# Building a Binder Against Nucleoside Triphosphate Pyrophosphatase

The target is an archaeal nucleoside triphosphate pyrophosphatase, possibly one domain of it: MRVWLASASQRRCQWLNERLKHVECYALEGIDENIRQSTVGETVSEICRIKANAVPKNHGYDIVIVSDTLVEDPDDETQALGKPMNKEEALRMLLRIRGSTHKVWTGTAVLENGNWKFSLEHAVVKIDYFSDDVLVELIETGSWKGKAGGYDLAGQMGKYAYLVKGSESVVLGLSIEPFKHLLRKT

The starting binder, a small protein of 87 residues: NEDETFEEFLEENGFDVDDLTPAQKLIEEIMEDALDSYEEEYEDDEDGEDEKEKLKDFLFSLAELYGKDDGEEIKDLFEEYVERRLR

No binding was measured for this document; every structure and every outcome in it is computed.

## Helix 2: positions 26 and 29

What happens if the binder's helix 2 takes L26Y and E29V together?

Result: The pair is predicted to weaken binding, so the starting design stays the parent. There, Leu26 rests against target Val136 and Ile139, while Glu29 forms a salt bridge with target Lys87 despite sitting near the like-charged target Glu140. The model finds no clear placement for the new design. One likely factor is that valine has no charge to offer Lys87.

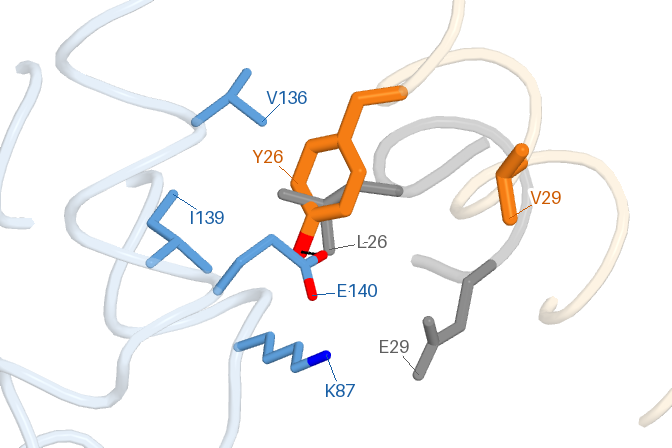
Close-up of L26Y and E29V, with the old side chains in gray, the new ones in orange and target residues Lys87, Val136, Ile139 and Glu140 in blue. These views use one predicted model apiece and draw its polar contacts as dashes; a bond that most other predictions lack is treated as absent in the text.

Does the same pair of positions accept L26M and E29L, two mutations to flexible, greasy side chains?

Result: Computed binding goes down again, and the parent is unchanged. Methionine is close to leucine in size and character, but leucine at 29 cannot replace glutamate's charge opposite target Lys87. That loss may matter here, though the two mutations came together and the predicted placement is too uncertain to show new contacts.

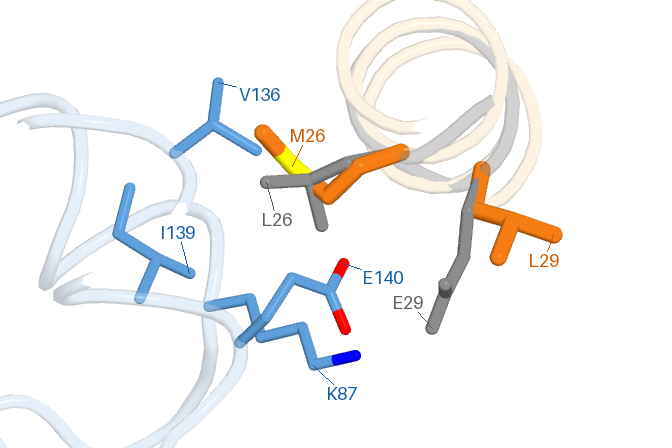
Close-up of L26M and E29L, laid onto the earlier design's pose, with target residues Lys87, Val136, Ile139 and Glu140.

## Helix 2: position 23

One turn before Leu26, Ala23 only grazes target Val136. What does A23F do, combined with E80Q on helix 4?

Result: This design is predicted to strengthen binding by a large margin, and both mutations carry forward into the new parent. Phe23 now lies against target Asp132, Leu135 and Val136, where alanine had almost nothing to offer. Residue 80 has no steady target contact before or after. The larger aromatic surface is the likelier source of the gain, but no design tests it alone.

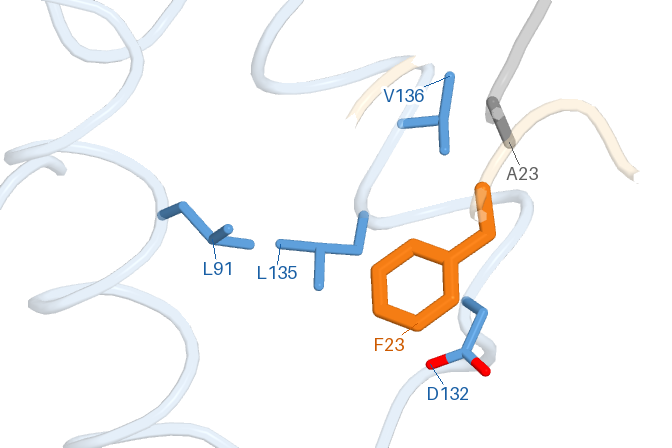
Close-up of A23F, with target residues Leu91, Asp132, Leu135 and Val136.

## Helix 3: positions 57 and 58

How does the binder respond to D57K and F58I, neighbors on helix 3?

Result: The pair is predicted to be advantageous, a plain gain, and both mutations join the parent. The contacts do not explain it. Phe58 touches target Glu88 and Arg92, whereas Ile58 keeps only Glu88; Leu62 also loses its contact with target Leu91. Lys57, like Asp57, has no steady partner on the target. The credit cannot be divided between the two.

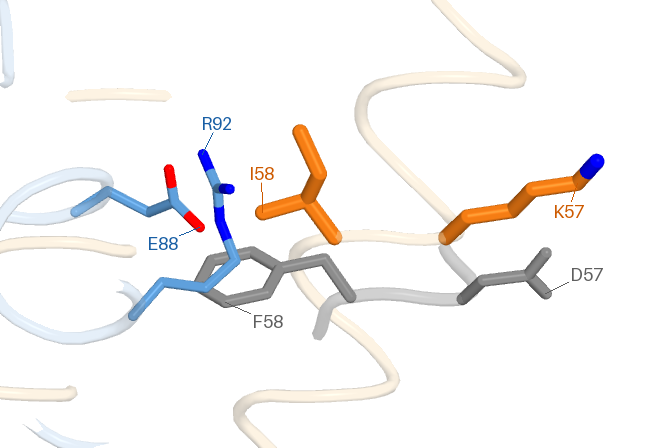
Close-up of F58I and D57K, with target residues Glu88 and Arg92.

## Outlying loops and the far end of helix 2

Do D18E and D47E, two loop mutations that keep the negative charge, change anything?

Result: They are predicted to be neutral, and the parent stays as it was. Neither position has a steady target contact with either side chain. Elsewhere, the binder's Asp69 comes near the like-charged target Asp132, with no visible cost in the prediction. Keeping the same charge away from the interface plausibly leaves little to alter.

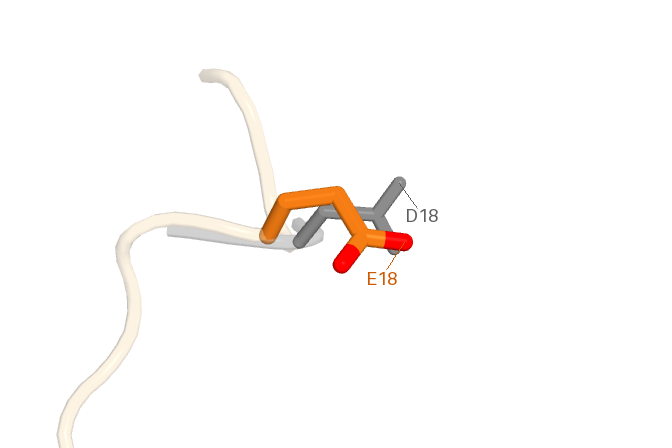
Close-up of D18E, where no target residue is close enough to be drawn.

And L35I, late in helix 2, with D45S in a loop?

Result: Both are predicted to be tolerated, with no real change, so neither is carried forward. Positions 35 and 45 make no steady target contact before or after. Phe23 gains a contact with target Leu91, and Asp69 again approaches target Asp132, but these small shifts do not move the overall prediction.

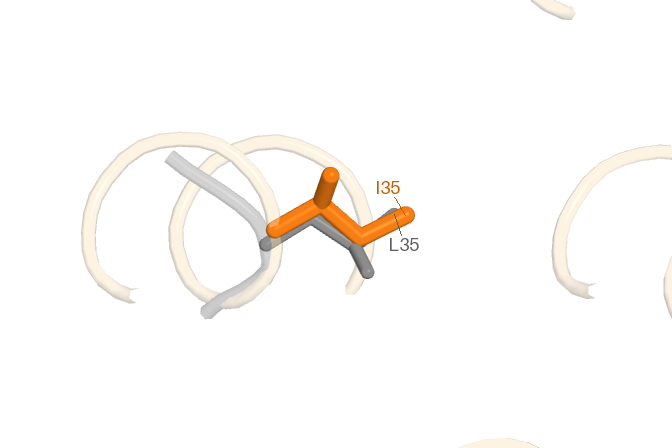
Close-up of L35I, where no target residue is close enough to be drawn.

## Helix 2: positions 23 and 26

Can bulk be moved along the helix, with F23I shrinking one side chain and L26F enlarging the other?

Result: The swap is predicted to be severely damaging, and the parent keeps Phe23 and Leu26. Some contacts actually grow: Phe26 reaches target Lys87, Val136, Ile139 and Glu140, and Ile23 meets Asp132 and Leu135. But Glu29 loses its salt bridge with target Lys87, Lys68 loses its own with target Asp132, and Ile30 leaves target Leu91. Losing two charge pairs may outweigh the added greasy contact.

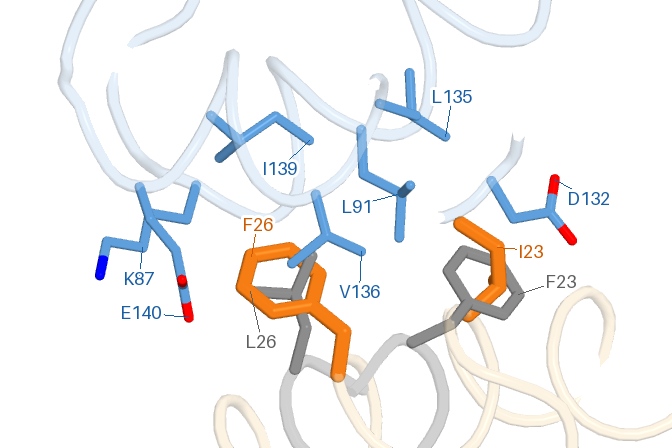
Close-up of L26F and F23I, with target residues Lys87, Leu91, Asp132, Leu135, Val136, Ile139 and Glu140.

## Helix 2 meets helix 3: positions 30, 62 and 65

What if I30N puts a polar side chain in the middle of helix 2, while L65F enlarges a side chain on helix 3?

Result: Computed binding goes down sharply, and the parent stands. Ile30 lies against target Lys87, Glu88 and Leu91; Asn30 keeps Glu88, adding a hydrogen bond to its backbone, but loses the other two. Phe65 still meets target Leu95, as Leu65 did. The Glu29 salt bridge with Lys87 disappears too. A polar amide is probably a poor substitute for isoleucine beside Leu91.

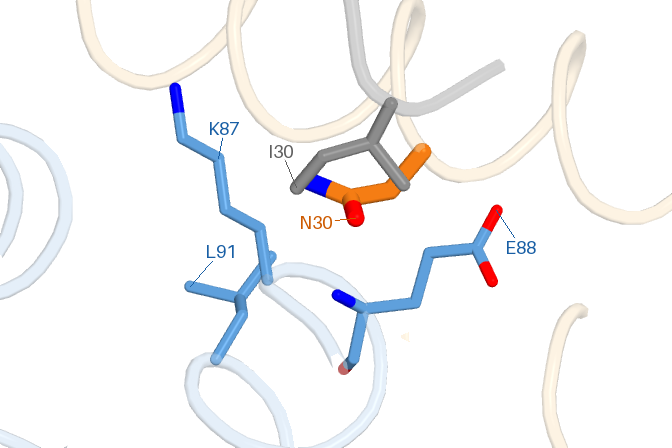
Close-up of I30N, with target residues Lys87, Glu88 and Leu91.

Does I30N fare differently when its partner is L62Y, also on helix 3?

Result: No; the design is predicted to weaken binding just as heavily, and neither mutation is kept. Asn30 again bonds to the backbone of target Glu88 and this time stays near Leu91. Tyr62 brushes more target residues than Leu62 did, adding Arg92 and Leu95, but only lightly. Glu29 again loses Lys87, and Ile58 loses Glu88. The hydrogen bond seems not to repay the lost hydrophobic character at 30.

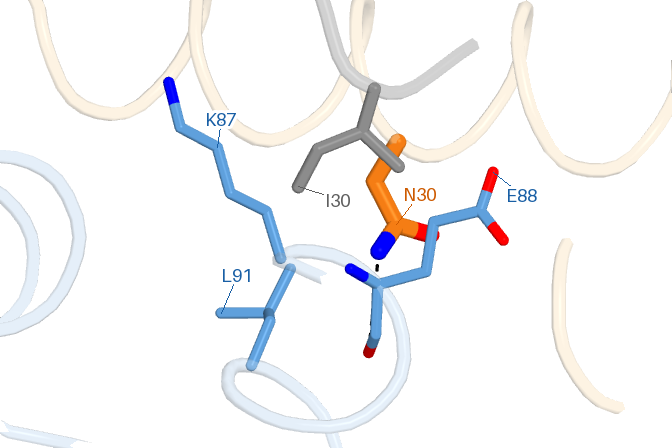
Close-up of I30N in the design that also carries L62Y, with target residues Lys87, Glu88 and Leu91.

## The binder's start and the far end of helix 2

Do E2F, near the start of the chain, and S37D, toward the end of helix 2, affect the interface?

Result: The two are predicted to be neutral, and the parent is unchanged. Neither residue has a steady target contact, old or new. Even a change as drastic as glutamate to phenylalanine appears to matter little where the target is out of reach.

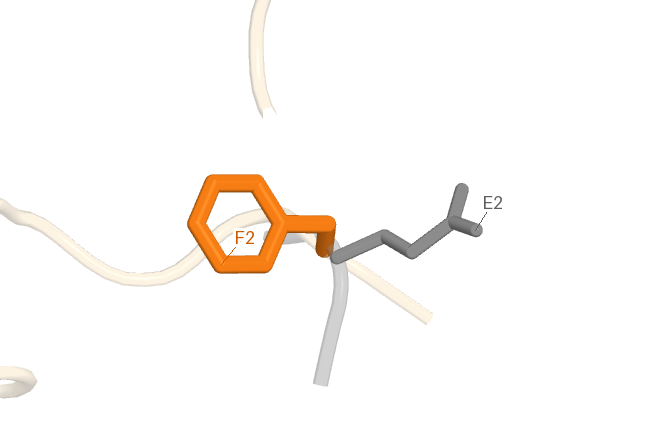
Close-up of E2F, where no target residue is close enough to be drawn.

## Position 23 and the loop at 68

What follows when F23Q and K68L make one contact polar and remove the charge from another?

Result: The pair is predicted to be highly deleterious, so Phe23 and Lys68 remain. In the parent, Phe23 covers target Asp132 and Val136, and Lys68 forms a salt bridge with Asp132. Glutamine lacks the aromatic ring and leucine lacks the positive charge, so both contributions may be lost. The model gives no clear new placement, and the damage cannot be assigned to either mutation.

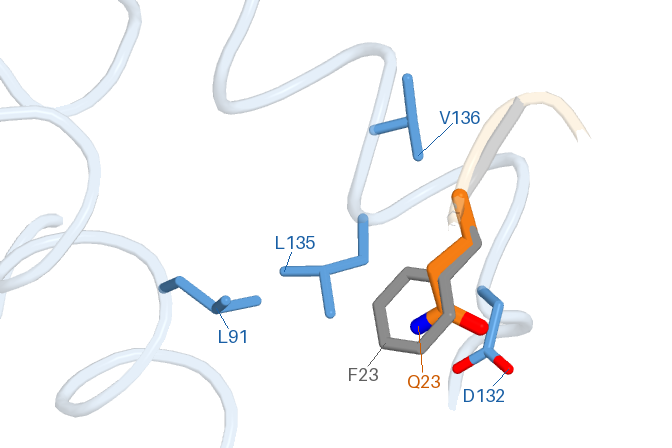
Close-up of F23Q, laid onto the earlier design's pose, with target residues Leu91, Asp132, Leu135 and Val136.

## Positions 29 and 58

Can E29H and I58Y, on facing helices 2 and 3, work together?

Result: They are predicted to weaken binding strongly, and the parent holds. Tyr58 gains a hydrogen bond to target Glu88 and a contact with Arg92, yet His29 has no steady contact where Glu29 paired with target Lys87. Leu65 also lets go of Leu95. Histidine has no negative charge to offer the lysine, which may be part of the cost.

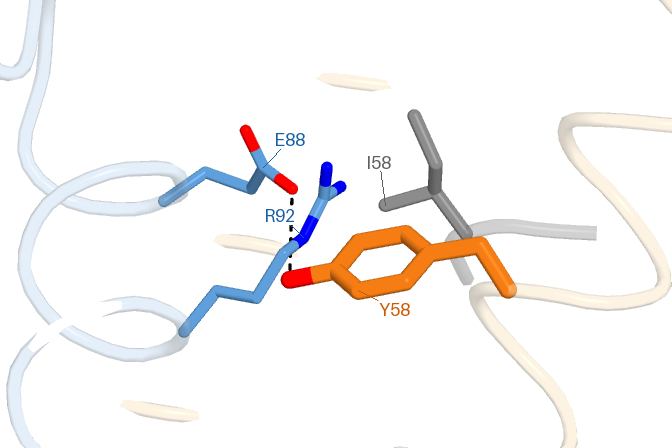
Close-up of I58Y, with target residues Glu88 and Arg92.

## The loop at 68 and helix 4

Is one positive side chain as good as another, in K68R, tried with L77A on helix 4?

Result: This design is predicted to be neutral, and the parent keeps Lys68 and Leu77. Arg68 preserves the salt bridge with target Asp132, though it also sits near the like-charged target Arg98. Position 77 has no steady target contact either way. Keeping the positive charge probably explains why so little changes.

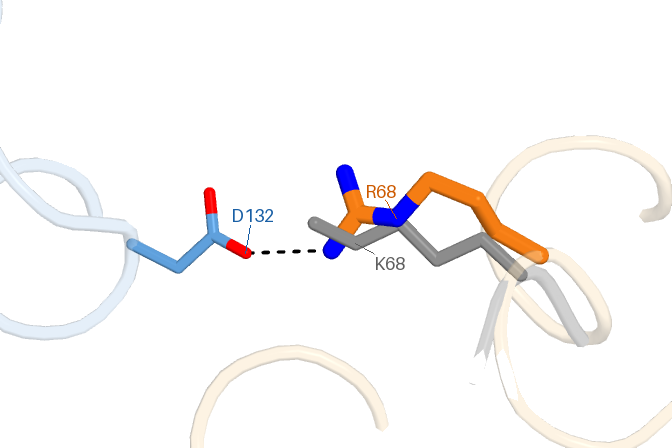
Close-up of K68R, with target residue Asp132.

## Positions 23 and 58

How do F23A and I58L, which trim one side chain and reshape another, affect the design?

Result: Computed binding goes down by a large margin, and neither mutation is adopted. Alanine removes most of the surface Phe23 lays on target Asp132 and Val136, a plausible cause. Leucine at 58 is nearly the same size as the isoleucine that touches Glu88, but with no clear predicted placement its own effect stays unknown.

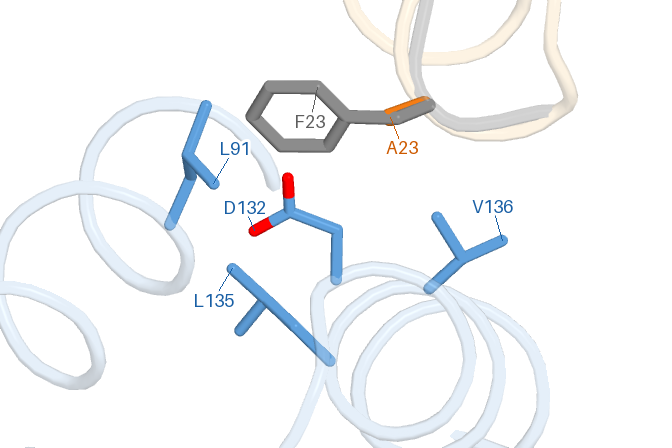
Close-up of F23A, laid onto the earlier design's pose, with target residues Leu91, Asp132, Leu135 and Val136.

## Positions 23 and 26, with larger rings

If an aromatic suits position 23, would tryptophan at both sites, F23W and L26W, suit the surface too?

Result: The double mutation is predicted to be severely deleterious, and the parent stays in place. Phe23 and Leu26 share target Val136, with Asp132 on one side and Ile139 on the other. Two much larger side chains may simply be too bulky there, but the model offers no clear placement to confirm it.

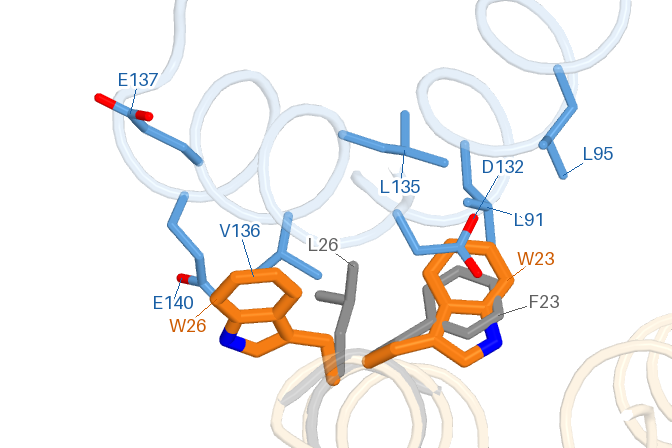
Close-up of F23W and L26W, laid onto the earlier design's pose, with target residues Leu91, Leu95, Asp132, Leu135, Val136, Glu137 and Glu140.

## Positions 30 and 58

Can a charge at position 30 find a partner, in I30D combined with I58A?

Result: It finds one, yet the design is predicted to be highly damaging, and the parent is retained. Asp30 forms a salt bridge with target Arg92 and still touches Glu88 and Leu91. Ala58, however, is too small to keep the contact with Glu88, the binder shifts on the target, and Glu29 loses Lys87. Placing an acid beside Glu88 and Leu91 is probably unfavorable.

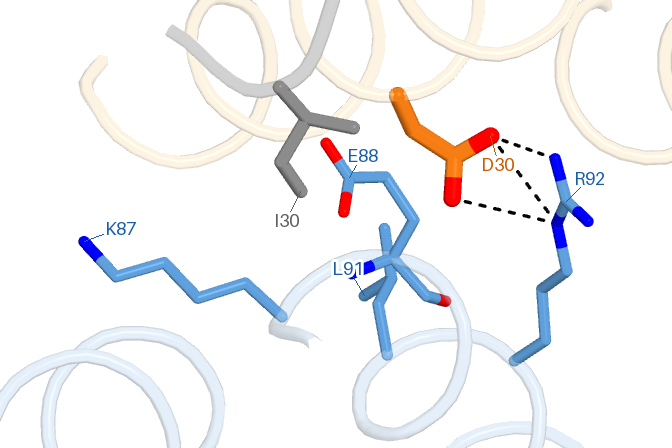
Close-up of I30D, with target residues Lys87, Glu88, Leu91 and Arg92.

## Positions 23 and 29

Will greasy side chains do at both sites, with F23V and E29F?

Result: The pair is predicted to weaken binding greatly, and neither mutation enters the parent. Valine offers less surface than Phe23 to target Asp132 and Val136, and phenylalanine cannot form Glu29's salt bridge with Lys87. Either loss could contribute; the uncertain placement does not separate them.

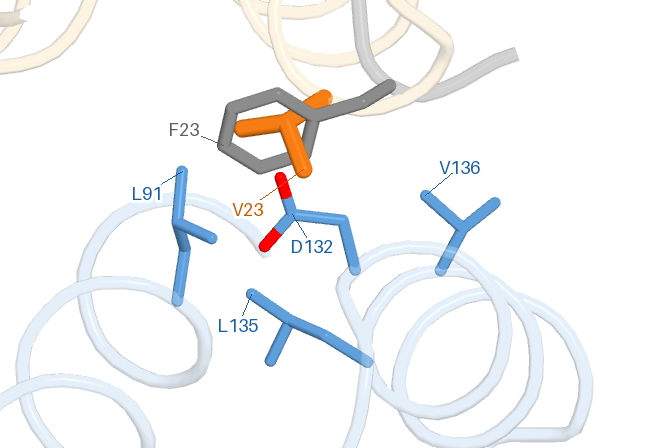
Close-up of F23V, with target residues Leu91, Asp132, Leu135 and Val136.

## The complete interface

The best design is therefore the start plus A23F, E80Q, D57K and F58I, and it is predicted to bind far more strongly than the start: NEDETFEEFLEENGFDVDDLTPFQKLIEEIMEDALDSYEEEYEDDEDGEDEKEKLKKILFSLAELYGKDDGEEIKDLFEQYVERRLR

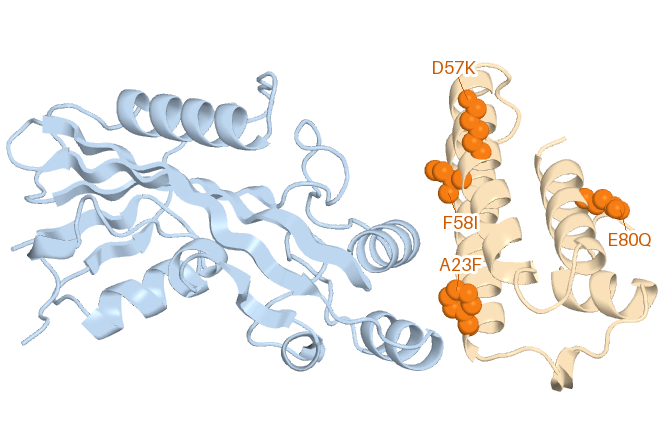
The whole final complex, with the target pale blue, the binder pale orange and the side chains that differ from the start shown as orange spheres.

## What this target wants from a binder

The predictions favor a greasy stripe on helix 2, bordered by well-placed charges. Position 23 favors phenylalanine against target Asp132 and Val136: alanine, valine, isoleucine, glutamine and tryptophan all fare far worse, though always alongside a second mutation. Position 26 favors leucine against Val136 and Ile139, with the same caution. Position 30 favors isoleucine over Lys87, Glu88 and Leu91; asparagine fails with two different partners, and aspartate fails even with a new salt bridge.

Charge matters at two places. Position 29 favors glutamate, facing Lys87, and no uncharged or histidine replacement holds up in the pairs tried. Position 68 favors a positive side chain for Asp132, and lysine and arginine look interchangeable.

On helix 3, isoleucine at 58 is the best choice seen beside Glu88, but its benefit is tied to D57K and remains unexplained. Leucine at 65 supplies contact with Leu95; phenylalanine keeps that contact, but was tried only alongside I30N.

The predictions advise against polar or acidic side chains at 30, loss of the negative charge at 29, and trading phenylalanine at 23 for something smaller, polar or bulkier. They also warn against counting contacts alone, since several designs gain new ones and still fare far worse. Positions without steady target contact, such as 2, 18, 35, 37, 45, 47 and 77, appear tolerant of the mutations tried.